Biochemist: Which surface of the target, a BrnT family toxin, does this minibinder cover?

Target: MRIKFDPIKDAKNIAERGLPFSLVEDLDWETAIAREDRRKDYGERRVLVLAYLGSRLHAAVVTYQDGAVHVISLRKAHWKEVDWYEQQKGRQDSPAG

Starting binder: DEEEKILKKLIKEMKKKGFKPPQIKAFKETFRRILEASKKGKVSKKEVQEVIELFKAYIKRAQ

Predicted complex (target, then binder):
Amino acid sequence: MRIKFDPIKDAKNIAERGLPFSLVEDLDWETAIAREDRRKDYGERRVLVLAYLGSRLHAAVVTYQDGAVHVISLRKAHWKEVDWYEQQKGRQDSPAG
Amino acid sequence: DEEEKILKKLIKEMKKKGFKPPQIKAFKETFRRILEASKKGKVSKKEVQEVIELFKAYIKRAQ
Repeated sequence: MRIKFDPIKDAKNIAERGLPFSLVEDLDWETAIAREDRRKDYGERRVLVLAYLGSRLHAAVVTYQDGAVHVISLRKAHWKEVDWYEQQKGRQDSPAG
Repeated sequence: DEEEKILKKLIKEMKKKGFKPPQIKAFKETFRRILEASKKGKVSKKEVQEVIELFKAYIKRAQ
């Protein structure tokens, strides 16, 4: 997986949340659930990815450009997002078990 | 040289605070990317100093 990001935004995310954007490579992409992020008009297509990093669900906002994942933000998932994720996973558990 | 001294001091404080090797590696990579961007004029010296102060505060408040 090829990731790209703004080094100043990465530094700020480290300073504010302790989460370097390089951790996006370590997300559990196999069980990730993604949806288009339409919370605001960003002028680009942003995707909200909910995925586990170890035992804790995280939320990453990314764009896909030039065969790379451009990381915009990374944070721990809010409890409502965990609830939504588990609800969606329950609906998808039949094919995988 | 001065930037390298700052990095070494910050890493020493991170180790003292119990940061793990992967955390320290990511911090070093981020710091170096910012310094390279500054050398190329993409990031101002003021922005570099602001990041350094943010990192100092982050490390200081870590448990």

Structural biologist: A helix near the N-terminus and its flanking loops, from target F5 to P20. Binder helices 2 and 3 and their connecting loop lie against it. All structures and outcomes here are computed, with no experimental support.

Biochemist: Call the best design so far the reference. Binder Y58 rests on target A15 and G18, and binder R61 grazes target E16. What does Y58F+R61K do?

Structural biologist: It reduces predicted binding, so the reference stays. F58 keeps the same partners, while K61 has no lasting contact. Losing either the hydroxyl or arginine's reach could be responsible.

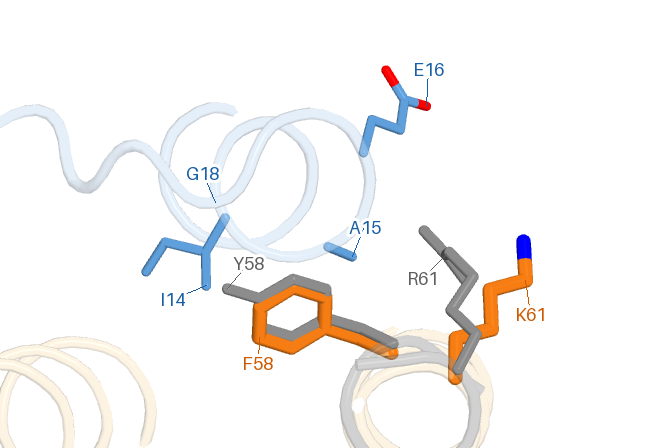
Y58F+R61K by target I14, A15, E16 and G18, with old side chains gray, new ones orange and target residues blue. Here and below, any dashes link polar atoms that lie close in one sampled model; the description keeps to bonds found in a majority of the models.

Biochemist: Binder R33, in helix 2, lies against target F5. Is binding better with R33N?

Structural biologist: No, it is predicted to be about the same, and R33 stays. Asparagine only brushes target P7, suggesting the F5 contact is dispensable.

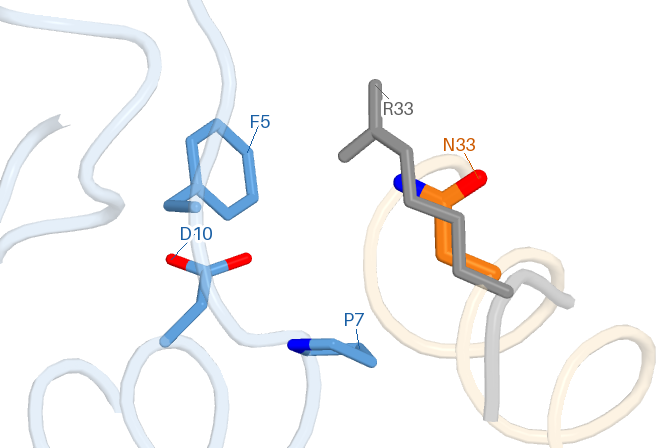
R33N by target F5, P7 and D10.

Biochemist: Binder L54, in helix 3, leans on target K12. Would L54I destabilise the complex?

Structural biologist: Yes, in the prediction, so L54 stays. Isoleucine only skims target K12 and A15, probably because branching nearer the backbone shortens its reach.

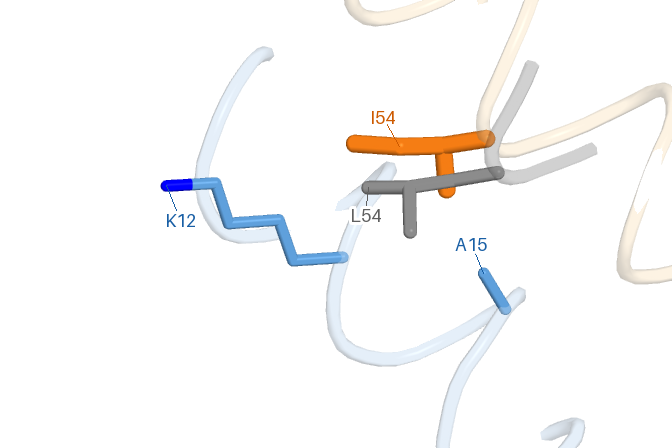
L54I by target K12 and A15.

Biochemist: Binder I34, in helix 2, meets target P7 and I8. True or false: I34V weakens binding.

Structural biologist: False, predicted binding strengthens, and this becomes the reference. Valine keeps both partners, so the contacts don't explain the gain.

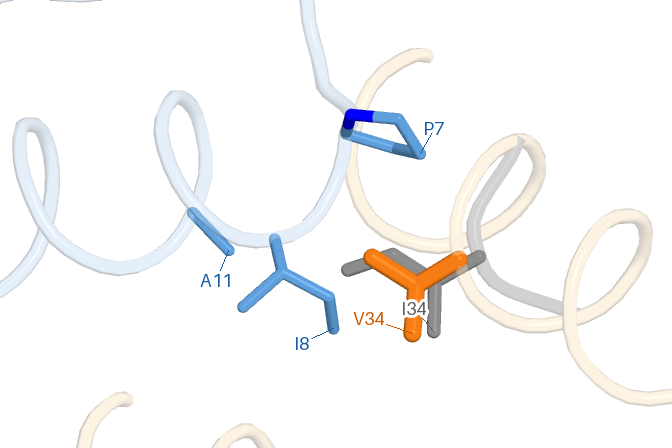
I34V by target P7, I8 and A11.

Biochemist: Binder T30 hydrogen-bonds to target D10 and touches A11 and I14; binder Y58 covers target I14, A15 and G18. What follows from T30D+Y58F?

Structural biologist: Much weaker predicted binding, so neither is kept. The binder cannot be placed reliably. Aspartate may repel target D10, though the edits aren't separated.

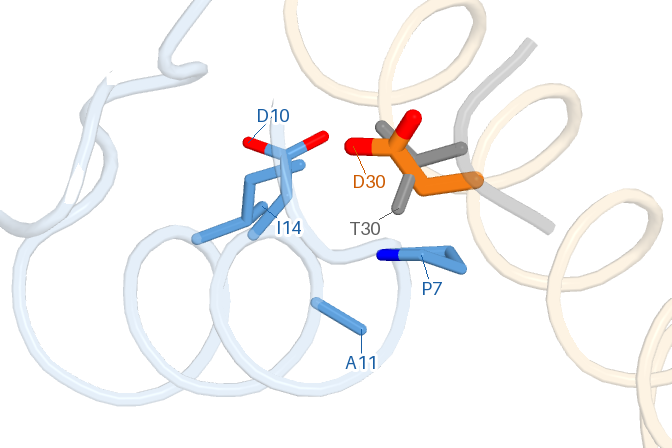
T30D by target P7, D10, A11 and I14.

Biochemist: Back to binder R33, against target F5. Does R33Y improve binding?

Structural biologist: No, it is predicted to be far worse and is dropped. No trustworthy arrangement emerges; perhaps the rigid ring cannot fit where flexible arginine or small asparagine can.

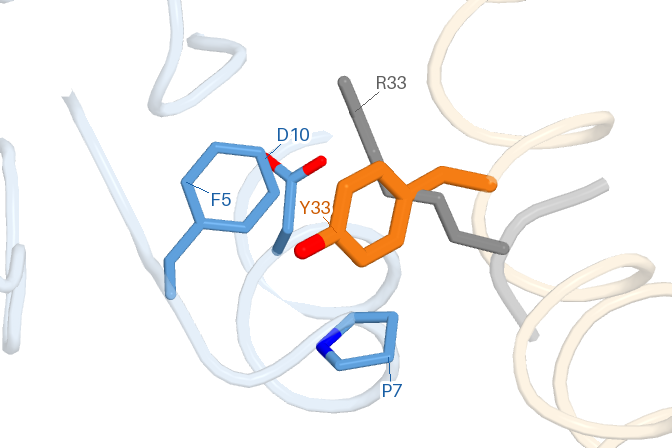
R33Y by target F5, P7 and D10.

Biochemist: Binder V43, in the loop, sits on target I8, which binder E47 grazes from helix 3. Would you expect V43L+E47R to destabilise the complex?

Structural biologist: Yes, I'd expect a severe loss, and the reference stands. The binder's position becomes uncertain. Extra bulk near I8 or the charge reversal might be responsible.

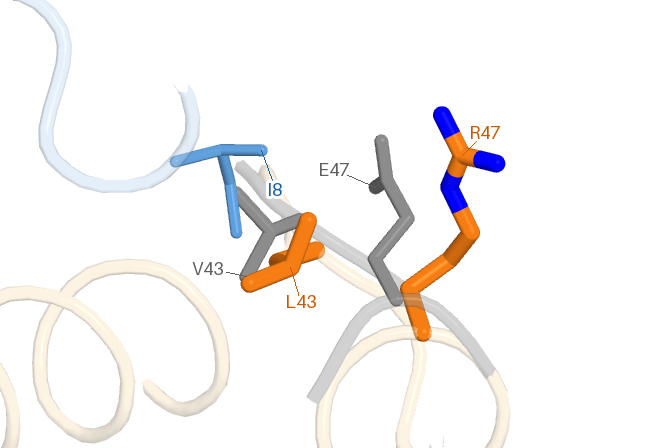
V43L+E47R laid onto the earlier design's pose, by target I8.

Biochemist: Binder T30 still hydrogen-bonds to target D10, and binder Y58 covers target I14, A15 and G18. True or false: T30S+Y58R weakens binding.

Structural biologist: False, modelled binding strengthens, and both enter the reference. S30 only brushes target D10, A11 and I14, while R58 rests on target A15. These lighter contacts don't explain the gain, and neither edit can take sole credit.

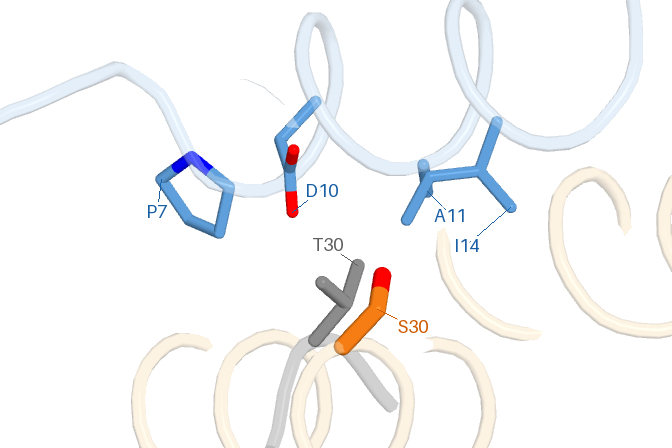
T30S by target P7, D10, A11 and I14.

Biochemist: Binder R61 now hydrogen-bonds to the backbone of target A15. What is the consequence of R61S?

Structural biologist: Essentially unaltered predicted binding, so R61 stays. Serine loses steady contact, suggesting this bond near the binder's end adds little.

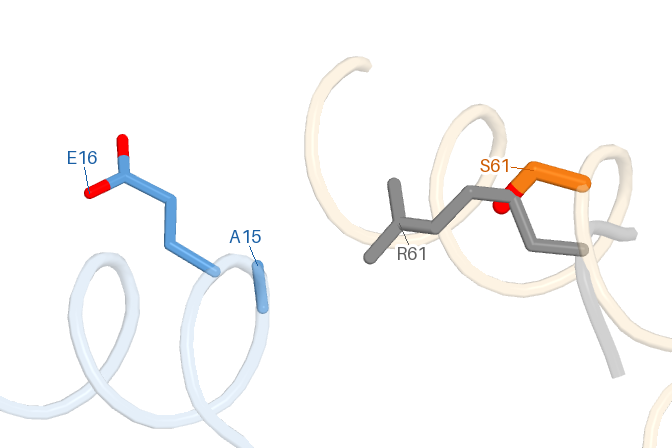
R61S by target A15 and E16.

Biochemist: Binder E47 skims target I8, and binder L54 meets target K12. Does E47D+L54M bind better?

Structural biologist: No, about the same in the prediction, and neither is kept. D47 settles against target I8, M54 spans target K12, A15 and E16, and binder E50 gains a salt bridge to K12. More contact need not mean a better design.

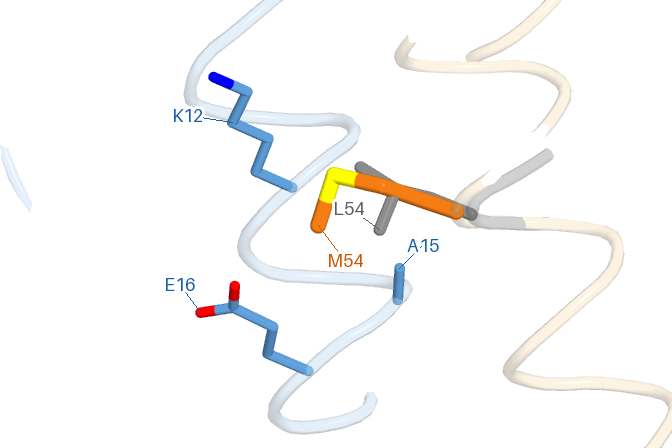
L54M by target K12, A15 and E16.

Biochemist: Would V43A, where the binder loop meets target I8, destabilise the complex?

Structural biologist: No, computed stability holds about level, and V43 stays. Alanine still reaches I8, binder V51 joins it there, and binder E50 pairs with target K12, possibly offsetting the lost bulk.

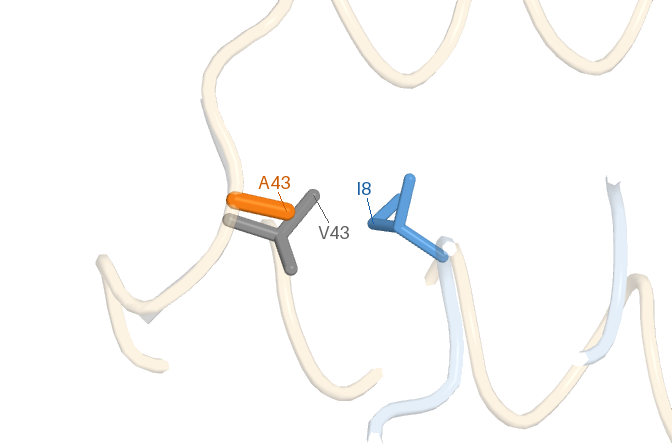
V43A by target I8.

Biochemist: True or false: V43W, at that same contact with target I8, weakens binding.

Structural biologist: True, predicted binding is far weaker, and the edit is discarded. The binder has no dependable placement. With alanine tolerated, tryptophan is probably too large.

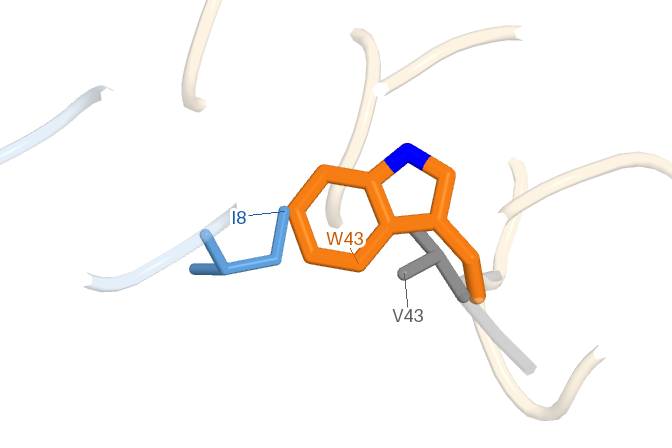
V43W laid onto the earlier design's pose, by target I8.

Biochemist: Binder A37, in helix 2, lightly contacts target P7. How would you summarise A37P?

Structural biologist: Greatly reduced predicted binding, so A37 stays. Proline makes no persistent contact and, lacking a backbone amide hydrogen, probably disrupts the helix.

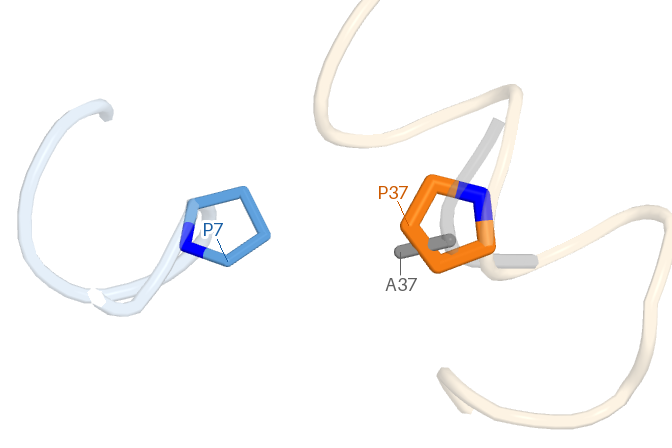
A37P by target P7.

Biochemist: Binder F27, in helix 2, has no steady target partner; binder F55, in helix 3, covers target A11 and A15. Is F27M+F55V better?

Structural biologist: No, modelled binding is far worse, and both are dropped. M27 remains unengaged, and V55 merely grazes target A15. Losing the ring over those small alanines may leave a gap, though F27M could contribute.

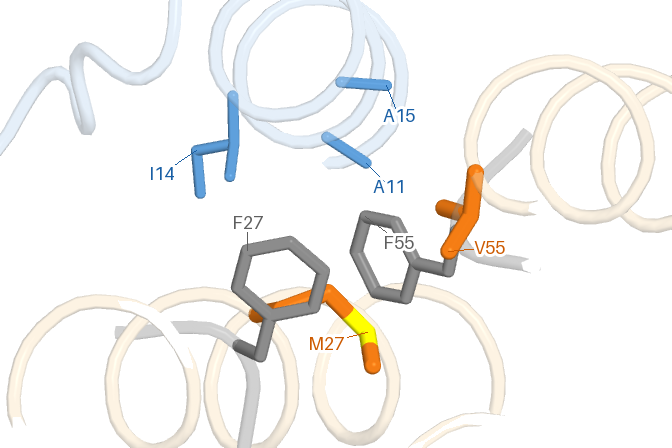
F27M+F55V by target A11, I14 and A15.

Biochemist: Would F27V alone, at that unengaged binder position, destabilise the complex?

Structural biologist: No, it is predicted to stabilise it, and becomes the reference. V27 brushes target I14, and binder A26 now nestles against I14 too. The smaller side chain may let helix 2 sit closer.

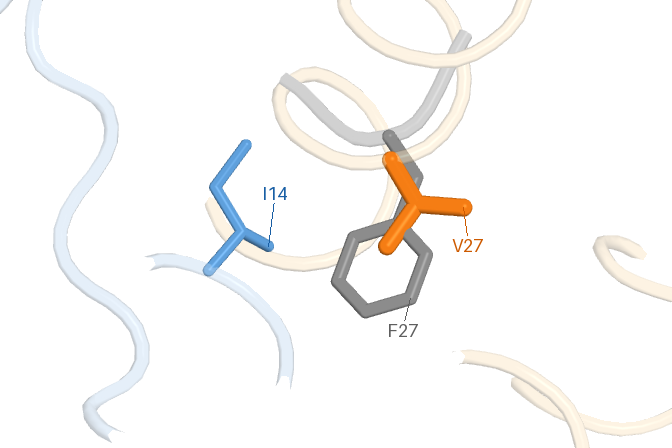
F27V by target I14.

Biochemist: Binder E3 and K8, in helix 1, make no lasting target contact. True or false: E3L+K8Q weakens binding.

Structural biologist: False; predicted binding hardly shifts, and the reference stands. Neither new residue engages the target, presumably because both lie outside the interface.

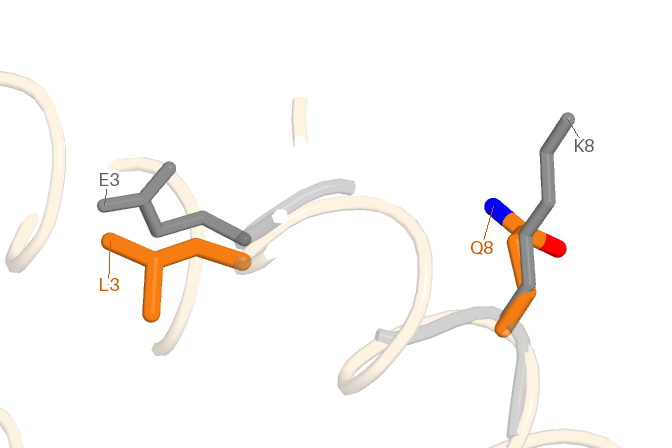
E3L+K8Q, with no target residue close enough to draw.

Biochemist: Which design is best overall?

Structural biologist: F27V+T30S+I34V+Y58R, which has a confidently modelled interface and is predicted to bind far better than the start.

Final binder: DEEEKILKKLIKEMKKKGFKPPQIKAVKESFRRVLEASKKGKVSKKEVQEVIELFKARIKRAQ

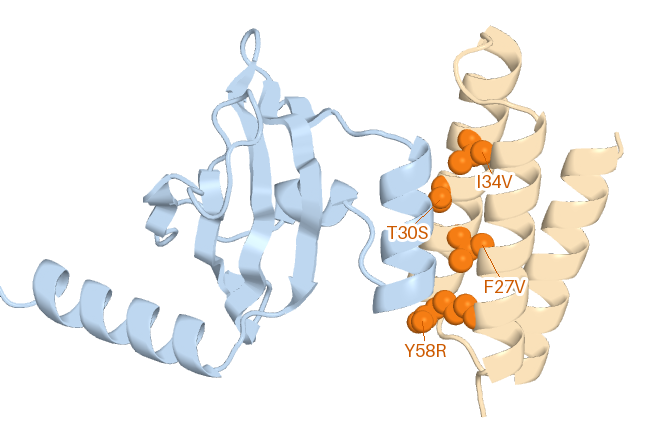
The final complex, with the target pale blue, the binder pale orange and side chains differing from the start as orange spheres.

Biochemist: So what does this target want from a binder?

Structural biologist: The predictions favor a snug, largely nonpolar face along its helix. Centrally, binder F55 lays an aromatic ring over target A11, I14 and A15, with binder V51 also on A11. At one end, binder V34 covers target P7 and I8, and binder R33 meets target F5, though asparagine also serves. At the other, binder A26 meets target I14 and P20, and binder R58 reaches target A15.

In the binder, they favor valine at 27 and 34, valine or alanine at 43, serine at 30 together with arginine at 58, and leucine over isoleucine at 54, against target K12. They disfavor tyrosine at 33, proline at 37 and tryptophan at 43. Aspartate at 30, phenylalanine at 58, valine at 55 and V43L+E47R also look risky, though that evidence comes only from paired edits.